Side-chain replacements in a minibinder against an Escherichia diguanylate cyclase domain-containing protein

An arginine flanked by two isoleucines marked the binding site, placing a positive charge on an otherwise largely hydrophobic strand. It belonged to the target, a diguanylate cyclase domain-containing protein from an unclassified Escherichia. All structures and binding effects reported here were computed, and none were measured.

Target sequence: MVFFNTHFFSKNMPRSFSVYEKRNTNITMISCKICNLDALYVNKGVAAGDNAVKNIANVLISNASQMDTIIRIRENIFVMLMPFSSTTALQIQHRQIKSSIVHTIKAMDMILDVDVSYQVINLSKITLEQAISNLISKYH

Starting minibinder, 65 residues: MKDFEIYFVAYGREIKFIDDKTVKVIDKNGNEYRYTFEEMKKIIEENFDPFMLEVFEMGVKLYLQ

In silico complex, binder last:
């Protein structure tokens, strides 16, 4: 199943230059866990569960910058990696994402339990693998 | 690890890990391509984006755990 169908994404503008600007050592991770996804699949069926996943993915994609990456883990966890965010832009983007998720959940006419978290990772201190492993471990 | 996917926003490309050697890449038109991990690394390197390569290599490590 394709959750990131290009039909939903109008942002498809790679840099035309052969060299990308070096990112800073701090990156931001915004993570979204759909806590009740298994229950949703069991109680409301495959279409409802898939719709919940697509709606959360669309919120993240709609709020993403061109240099951002979105990862999906264990069916129910999304992580947005933001290597070029300023502190000011990041706070605004984080609030916009949380608000968009709340709005999306209300429109779905079902109970959806989404845990949204935000953290800044210093890549000079830990690897990206370790940061993601720590996040997964936190979610049990 | 099951259902590990990466989406690079700048390129509109979805990468899905399908077995212990291979990824499936889905382009903006829905076309599907299969690459080995090494082929995919070379493709990402050719775009001169070290962060995207770092994310992909992390994905390989986590997927194979």
């Amino acid at each position: 199943m394709v959750f990131f169908n290009t039909h939903f994404f109008s942002k498809n503008m790679p840099r035309s230059f052969s060299v990308y600007e070096k990112r800073n050592t701090n990156i931001t991770m915004i993570s979204c866990k759909i806590c009740n996804l298994d229950a949703l699949y069991v109680n409301k069926g495959v279409a409802a569960g898939d719709n919940a996943v697509k709606n959360i993915a669309n919120v993240l994609i709609s709020n993403a910058s061109q240099m951002d990456t979105i990862i999906r883990i264990r069916e129910n966890i999304f992580v947005m990696l933001m290597p070029f965010s300023s502190t000011t832009a990041l706070q605004i983007q984080h609030r916009q994402i949380k608000s968009s998720i709340v709005h999306t959940i209300k429109a779905m006419d079902m109970i959806l339990d989404v845990d949204v978290s935000y953290q800044v990772i210093n890549l000079s201190k830990i690897t990206l693998e370790q940061a993601i492993s720590n996040l997964i471990s936190k979610y049990h | 690890m099951k259902d590990f996917e990466i989406y690079f926003v700048a390129y509109g490309r979805e990468i899905k890990f399908i077995d212990d050697k291979t990824v499936k890449v889905i382009d903006k038109n829905g076309n599907e391509y299969r690459y080995t991990f090494e082929e995919m690394k070379k493709i990402i390197e050719e775009n001169f984006d070290p962060f995207m390569l770092e994310v992909f290599e992390m994905g390989v490590k986590l997927y194979l755990q």

The binder's first strand and following loop paired with the target through backbone hydrogen bonds, from binder E5, Y7, V9 and A10 to target R72, I70, D68 and Q66, respectively. Its second helix lay against target I27, L81, L128 and I132. Each trial modified the best design so far, called the parent sequence.

Trial 1 made the binder replacements A10→R and L62→I, and the variant was predicted to bind tighter than the parent sequence. In the loop, R10 kept the backbone bond to target Q66. On the second helix, I62 retained target I132 and also reached E129. The pose shifted, and binder V55 lost target L128. The branched isoleucine may have fitted the target helix better, but neither replacement was isolated. Both were carried forward.

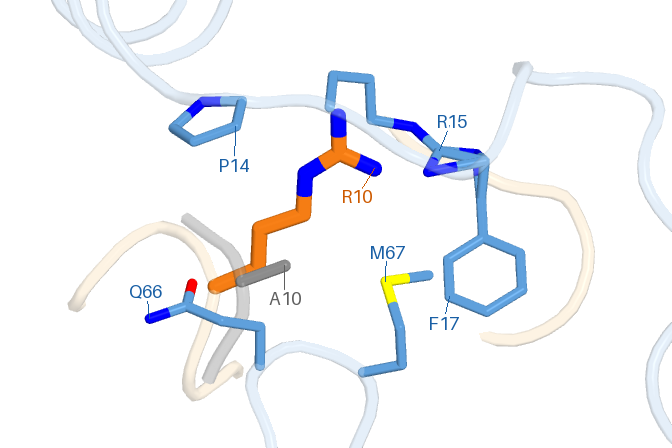
A10→R near target P14, R15, F17, Q66 and M67, with the old side chain gray, the new one orange and target residues blue. Each close-up shows one of several predicted models, with close polar atoms joined by dashes; a bond that most other predictions lack is treated as absent in the text.

When D19→N and P50→A were applied in trial 2, predicted binding stayed about the same, and neither was kept. Position 19, on the second strand, made no lasting target contact in either form. P50, on the second helix, only grazed target S18 and V19, so losing that contact probably cost little.

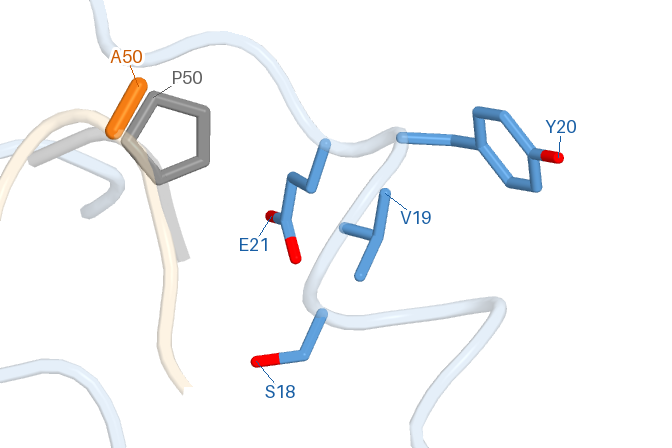
P50→A near target S18, V19, Y20 and E21.

In trial 3, D3→L and E54→F made for a better predicted binder. D3, in the opening loop, had bonded to the backbone of target R74 but placed its negative charge near E75. Leucine instead lay against target R72, R74 and E75. On the second helix, position 54 exchanged a salt bridge with target R23 for packing against F17 and L128. The pose shifted, bringing binder I6 onto target I71 and binder Y11 and N47 onto target F9. Relief of repulsion and added hydrophobic burial were both plausible causes. Both replacements entered the parent sequence.

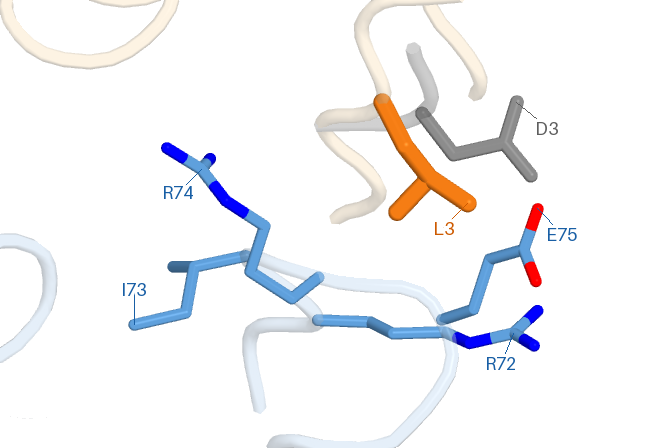
D3→L beside target R72, I73, R74 and E75.

Trial 4 combined F8→R and Q65→Y, giving a variant expected to bind far more weakly, which was discarded. In the parent sequence, F8 on the first strand rested against target T69, while the terminal Q65 brushed target E129. The variant could not be placed reliably on the target, so no new contacts were available to explain the loss.

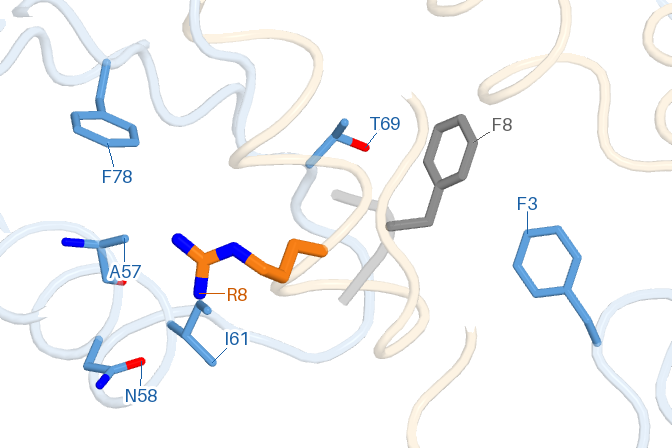
F8→R, with the variant overlaid on the parent sequence's pose, near target F3, I61, T69 and F78.

With Y7→T and Y11→M in trial 5, modelled binding weakened greatly, and both were dropped. On the first strand, T7 preserved the backbone bond to target I70 but lost the tyrosine's packing against I61 and I70. In the loop, M11 no longer held target F9. Binder I6 and N47 also lost their packing. Strand pairing apparently could not compensate for the missing rings, although their separate contributions were unresolved.

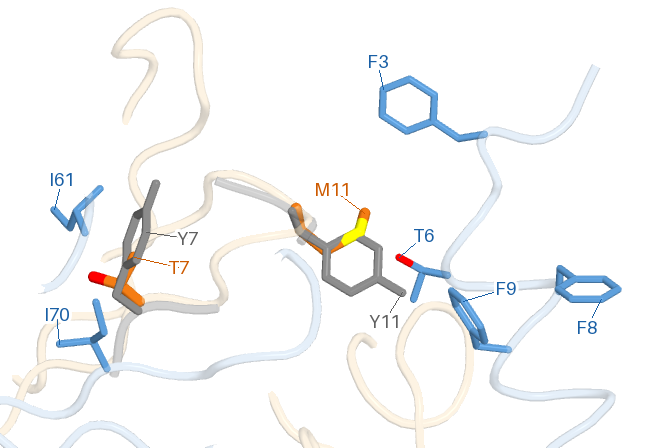
Y7→T and Y11→M near target F3, F9, I61 and I70.

F4→Y and M58→S, in trial 6, made for a far worse predicted binder and were not retained. Binder Y4, on the first strand, touched target I71 and I73 as phenylalanine had. On the second helix, M58 had spanned target L128, E129 and I132, whereas serine reached only L128. A short polar side chain probably left this patch poorly covered, though the added hydroxyl at position 4 could also have carried a cost.

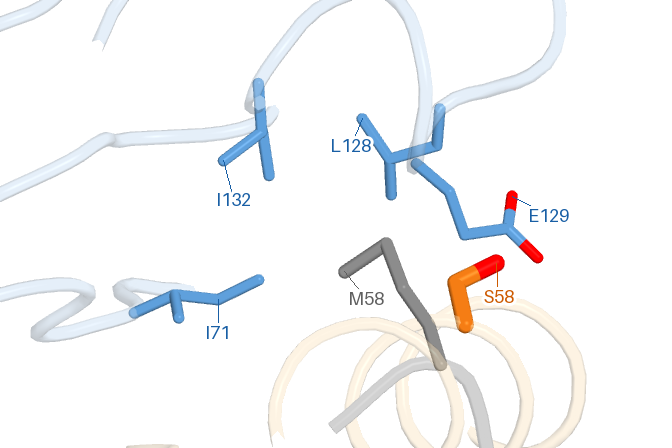
M58→S facing target I71, L128, E129 and I132.

The N47→K and P50→A variant of trial 7 was predicted to bind about as well as the parent sequence, which stayed in place. Lysine on the first helix lost the contact of N47 with target F9. Alanine reduced the proline's glancing contacts with target P14 through F17 to F17 alone. These contacts seemed to contribute little.

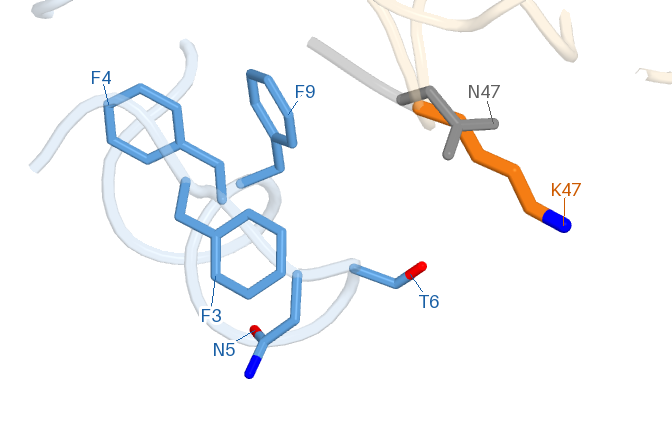
N47→K near target F3, F4, N5, T6 and F9.

When trial 8 introduced Y7→W and M40→F, computed binding weakened, and the pair was rejected. W7 kept both the packing against target I61 and I70 and the backbone bond, while F40 on the first helix gained target F3. The contacts did not explain the decline.

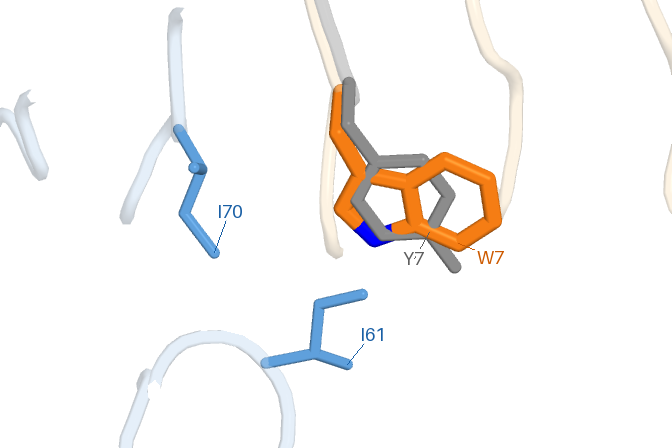
Y7→W beside target I61 and I70.

In trial 9, R10→K and R13→K made for an essentially unchanged binder in the prediction and were not adopted. K10 kept the backbone bond to target Q66 while its packing moved from target M67 to Q66. On the second strand, K13 met target F3 as arginine had. Preserving charge and most of the reach evidently disturbed little.

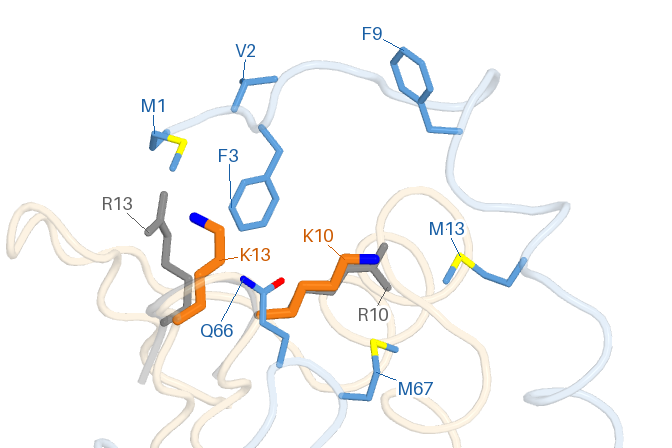
R10→K and R13→K near target F3, F9, M13, Q66 and M67.

Trial 10 paired F4→L with R13→M, and the variant was expected to bind tighter than the parent sequence. Binder L4 kept target I73 but gave up I71, while position 13 moved from target F3 to target F4. Binder Q65 gained a hydrogen bond to target S133, although binder L3, Y7 and V9 each lost some earlier packing. Uncharged methionine may have suited the target's phenylalanine-rich N-terminus, but its effect could not be separated from that of leucine. Both were carried forward.

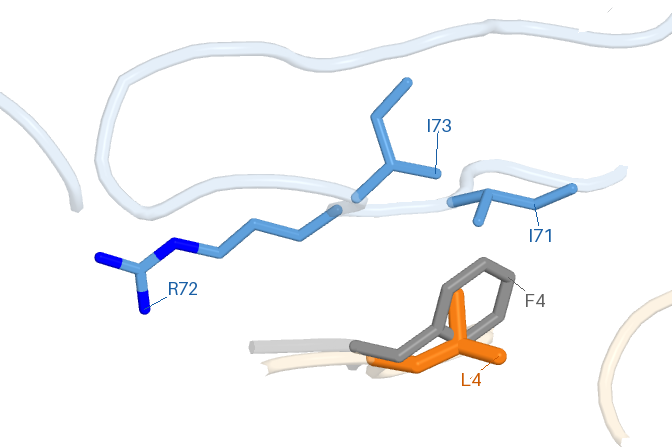
F4→L beside target I71, R72 and I73.

With L3→D and R10→Q applied in trial 11, predicted binding weakened, and neither was kept. Aspartate made a backbone bond to target R74 but again set a negative charge near E75. Q10 retained target Q66 and M67, yet lost the arginine's hydrogen bond to the backbone of target N12 and its packing against target M13. Either repulsion or the reduced loop contact could have been responsible.

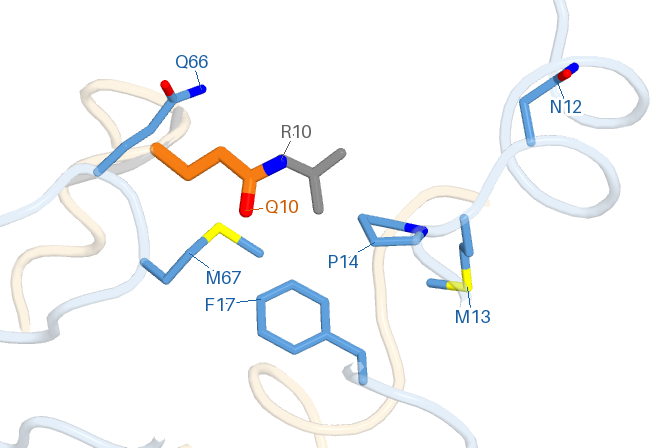
R10→Q near target N12, M13, Q66 and M67.

F51→W and K61→M, both on the second helix, made for a binder of similar predicted strength in trial 12 and were set aside. W51 kept target F17, I27 and P83, added M67, T69 and L81, and hydrogen-bonded to T69 and the M67 backbone. M61 still touched target E129 but could not form the salt bridge, and binder V55 lost target L81. Gains and losses may have cancelled, or each may have been small.

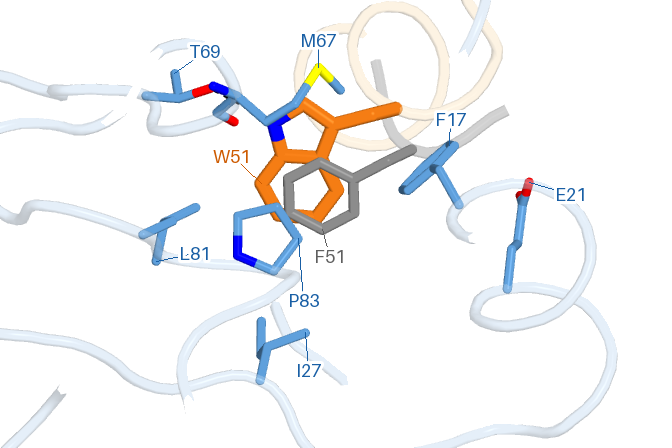
F51→W among target F17, I27, M67, T69, L81 and P83.

The Y33→F and P50→A variant of trial 13 was modelled to bind much like the parent sequence, which was retained. Position 33, on the fourth strand, only skimmed the target's N-terminus with or without its hydroxyl. Alanine rested against target F17 as proline had, suggesting that this contact did not require the proline ring.

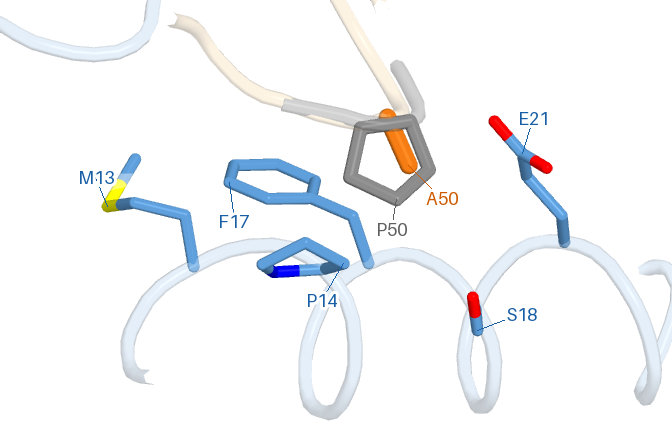
P50→A near target M13, P14, F17, S18 and E21.

When R10→K and Y33→R were applied in trial 14, expected binding persisted nearly unchanged, and neither was adopted. K10 held target Q66 but lost target N12, M13 and M67, while R33 settled against target F3. Unless gains elsewhere compensated, the additional contacts of R10 were dispensable.

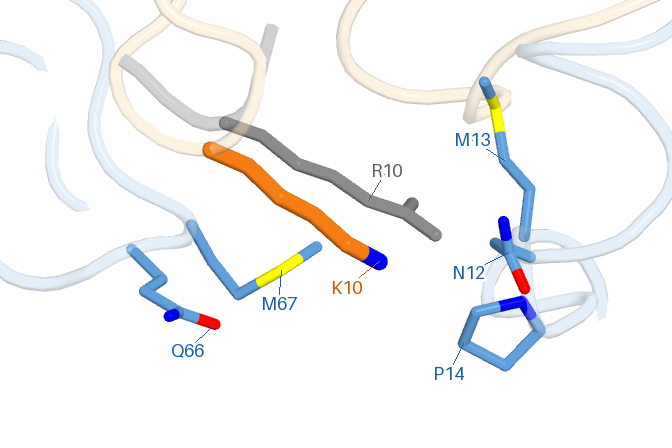
R10→K near target N12, M13, P14, Q66 and M67.

In trial 15, E5→D and Q65→N made for a comparable predicted binder and were not carried forward. On the first strand, the shorter aspartate kept the backbone bond to target R72 but lost the salt bridge and packing. N65 lost the hydrogen bond to target S133. These polar contacts may have been worth little, as is common near solvent, or were offset by new contacts of binder F48 with target T6 and S10 and binder M58 with target I132.

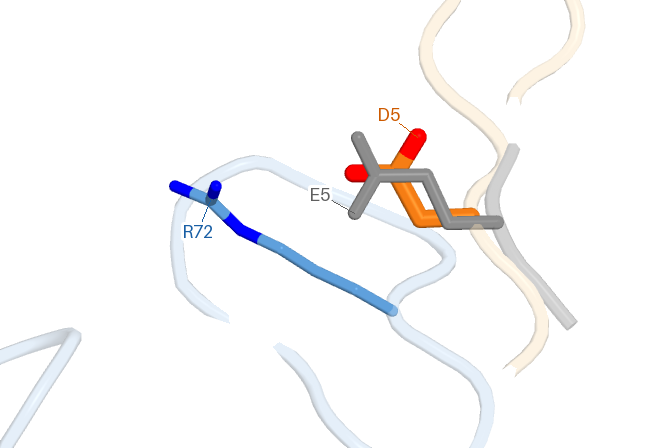
E5→D beside target R72.

Trial 16 combined R34→L and Q65→Y, and the variant was predicted to bind far more weakly, so it was discarded. Position 34, on the fourth strand, had no stable target contact before or after. Y65 lost target S133, and binder V55 and I62 lost target L81 and E129, respectively. The missing hydrogen bond was an insufficient explanation, since asparagine had lost it without evident penalty. Q65→Y had also accompanied the large decline in trial 4, which cast suspicion on tyrosine itself, although it was never tested alone.

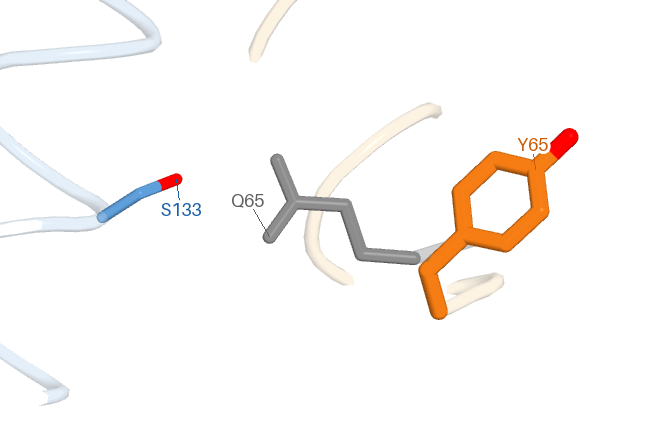
Q65→Y beside target S133.

With L3→D and R10→K in trial 17, computed binding weakened, and the parent sequence stood. D3 again approached the like charge of target E75, and neighbouring binder L4 lost target I73. K10 retained only target Q66. Because lysine had been tolerated there in trials 9 and 14, aspartate was the likelier cause.

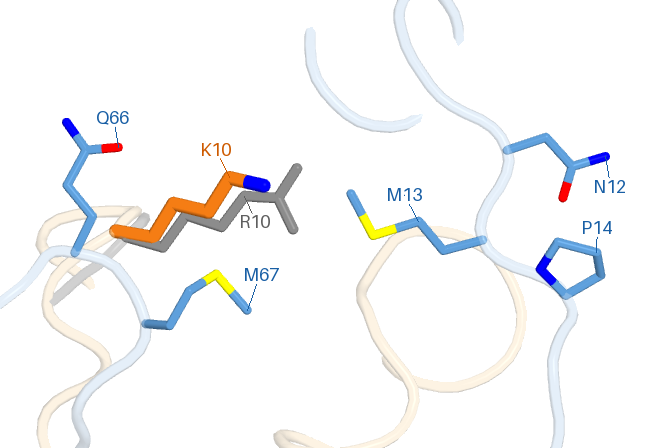
R10→K with target N12, M13, P14, Q66 and M67.

The best design overall came from trial 10 and was predicted to bind far better than the starting minibinder, with a confidently modelled interface. It carried D3→L, F4→L, A10→R, R13→M, E54→F and L62→I.

Final sequence: MKLLEIYFVRYGMEIKFIDDKTVKVIDKNGNEYRYTFEEMKKIIEENFDPFMLFVFEMGVKIYLQ

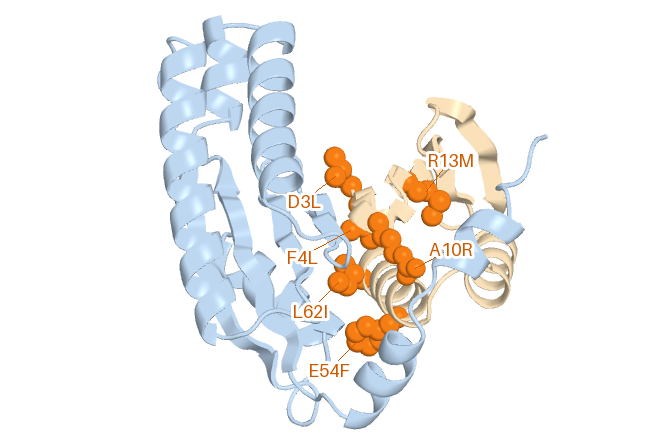
The whole final complex, with the target pale blue, the binder pale orange and side chains that differ from the start as orange spheres.

The predictions favored a binder that paired its backbone at positions 5, 7, 9 and 10 with target R72, I70, D68 and Q66 and surrounded that pairing with hydrophobic packing. Along this stretch, the favored design had leucines at 3 and 4, tyrosine at 7 against target I61, and aromatic rings at 8 and 11 against target T69 and F9. Arginine or lysine served at 10, and methionine at 13 met the target's N-terminus. On the second helix, nonpolar F51, F54, V55, M58 and I62 covered target F17, I27, L81, L128 and I132. Binder positions 19, 33, 47 and 50 tolerated the replacements tried, and variants lacking the salt bridge at 5 or 61 held their predicted strength.

The clearest features to avoid were aspartate at binder position 3, beside target E75, and tyrosine at 65. The predictions also disfavored variants with threonine or tryptophan at 7, arginine at 8, methionine at 11 or serine at 58, although each was tested only alongside a second replacement.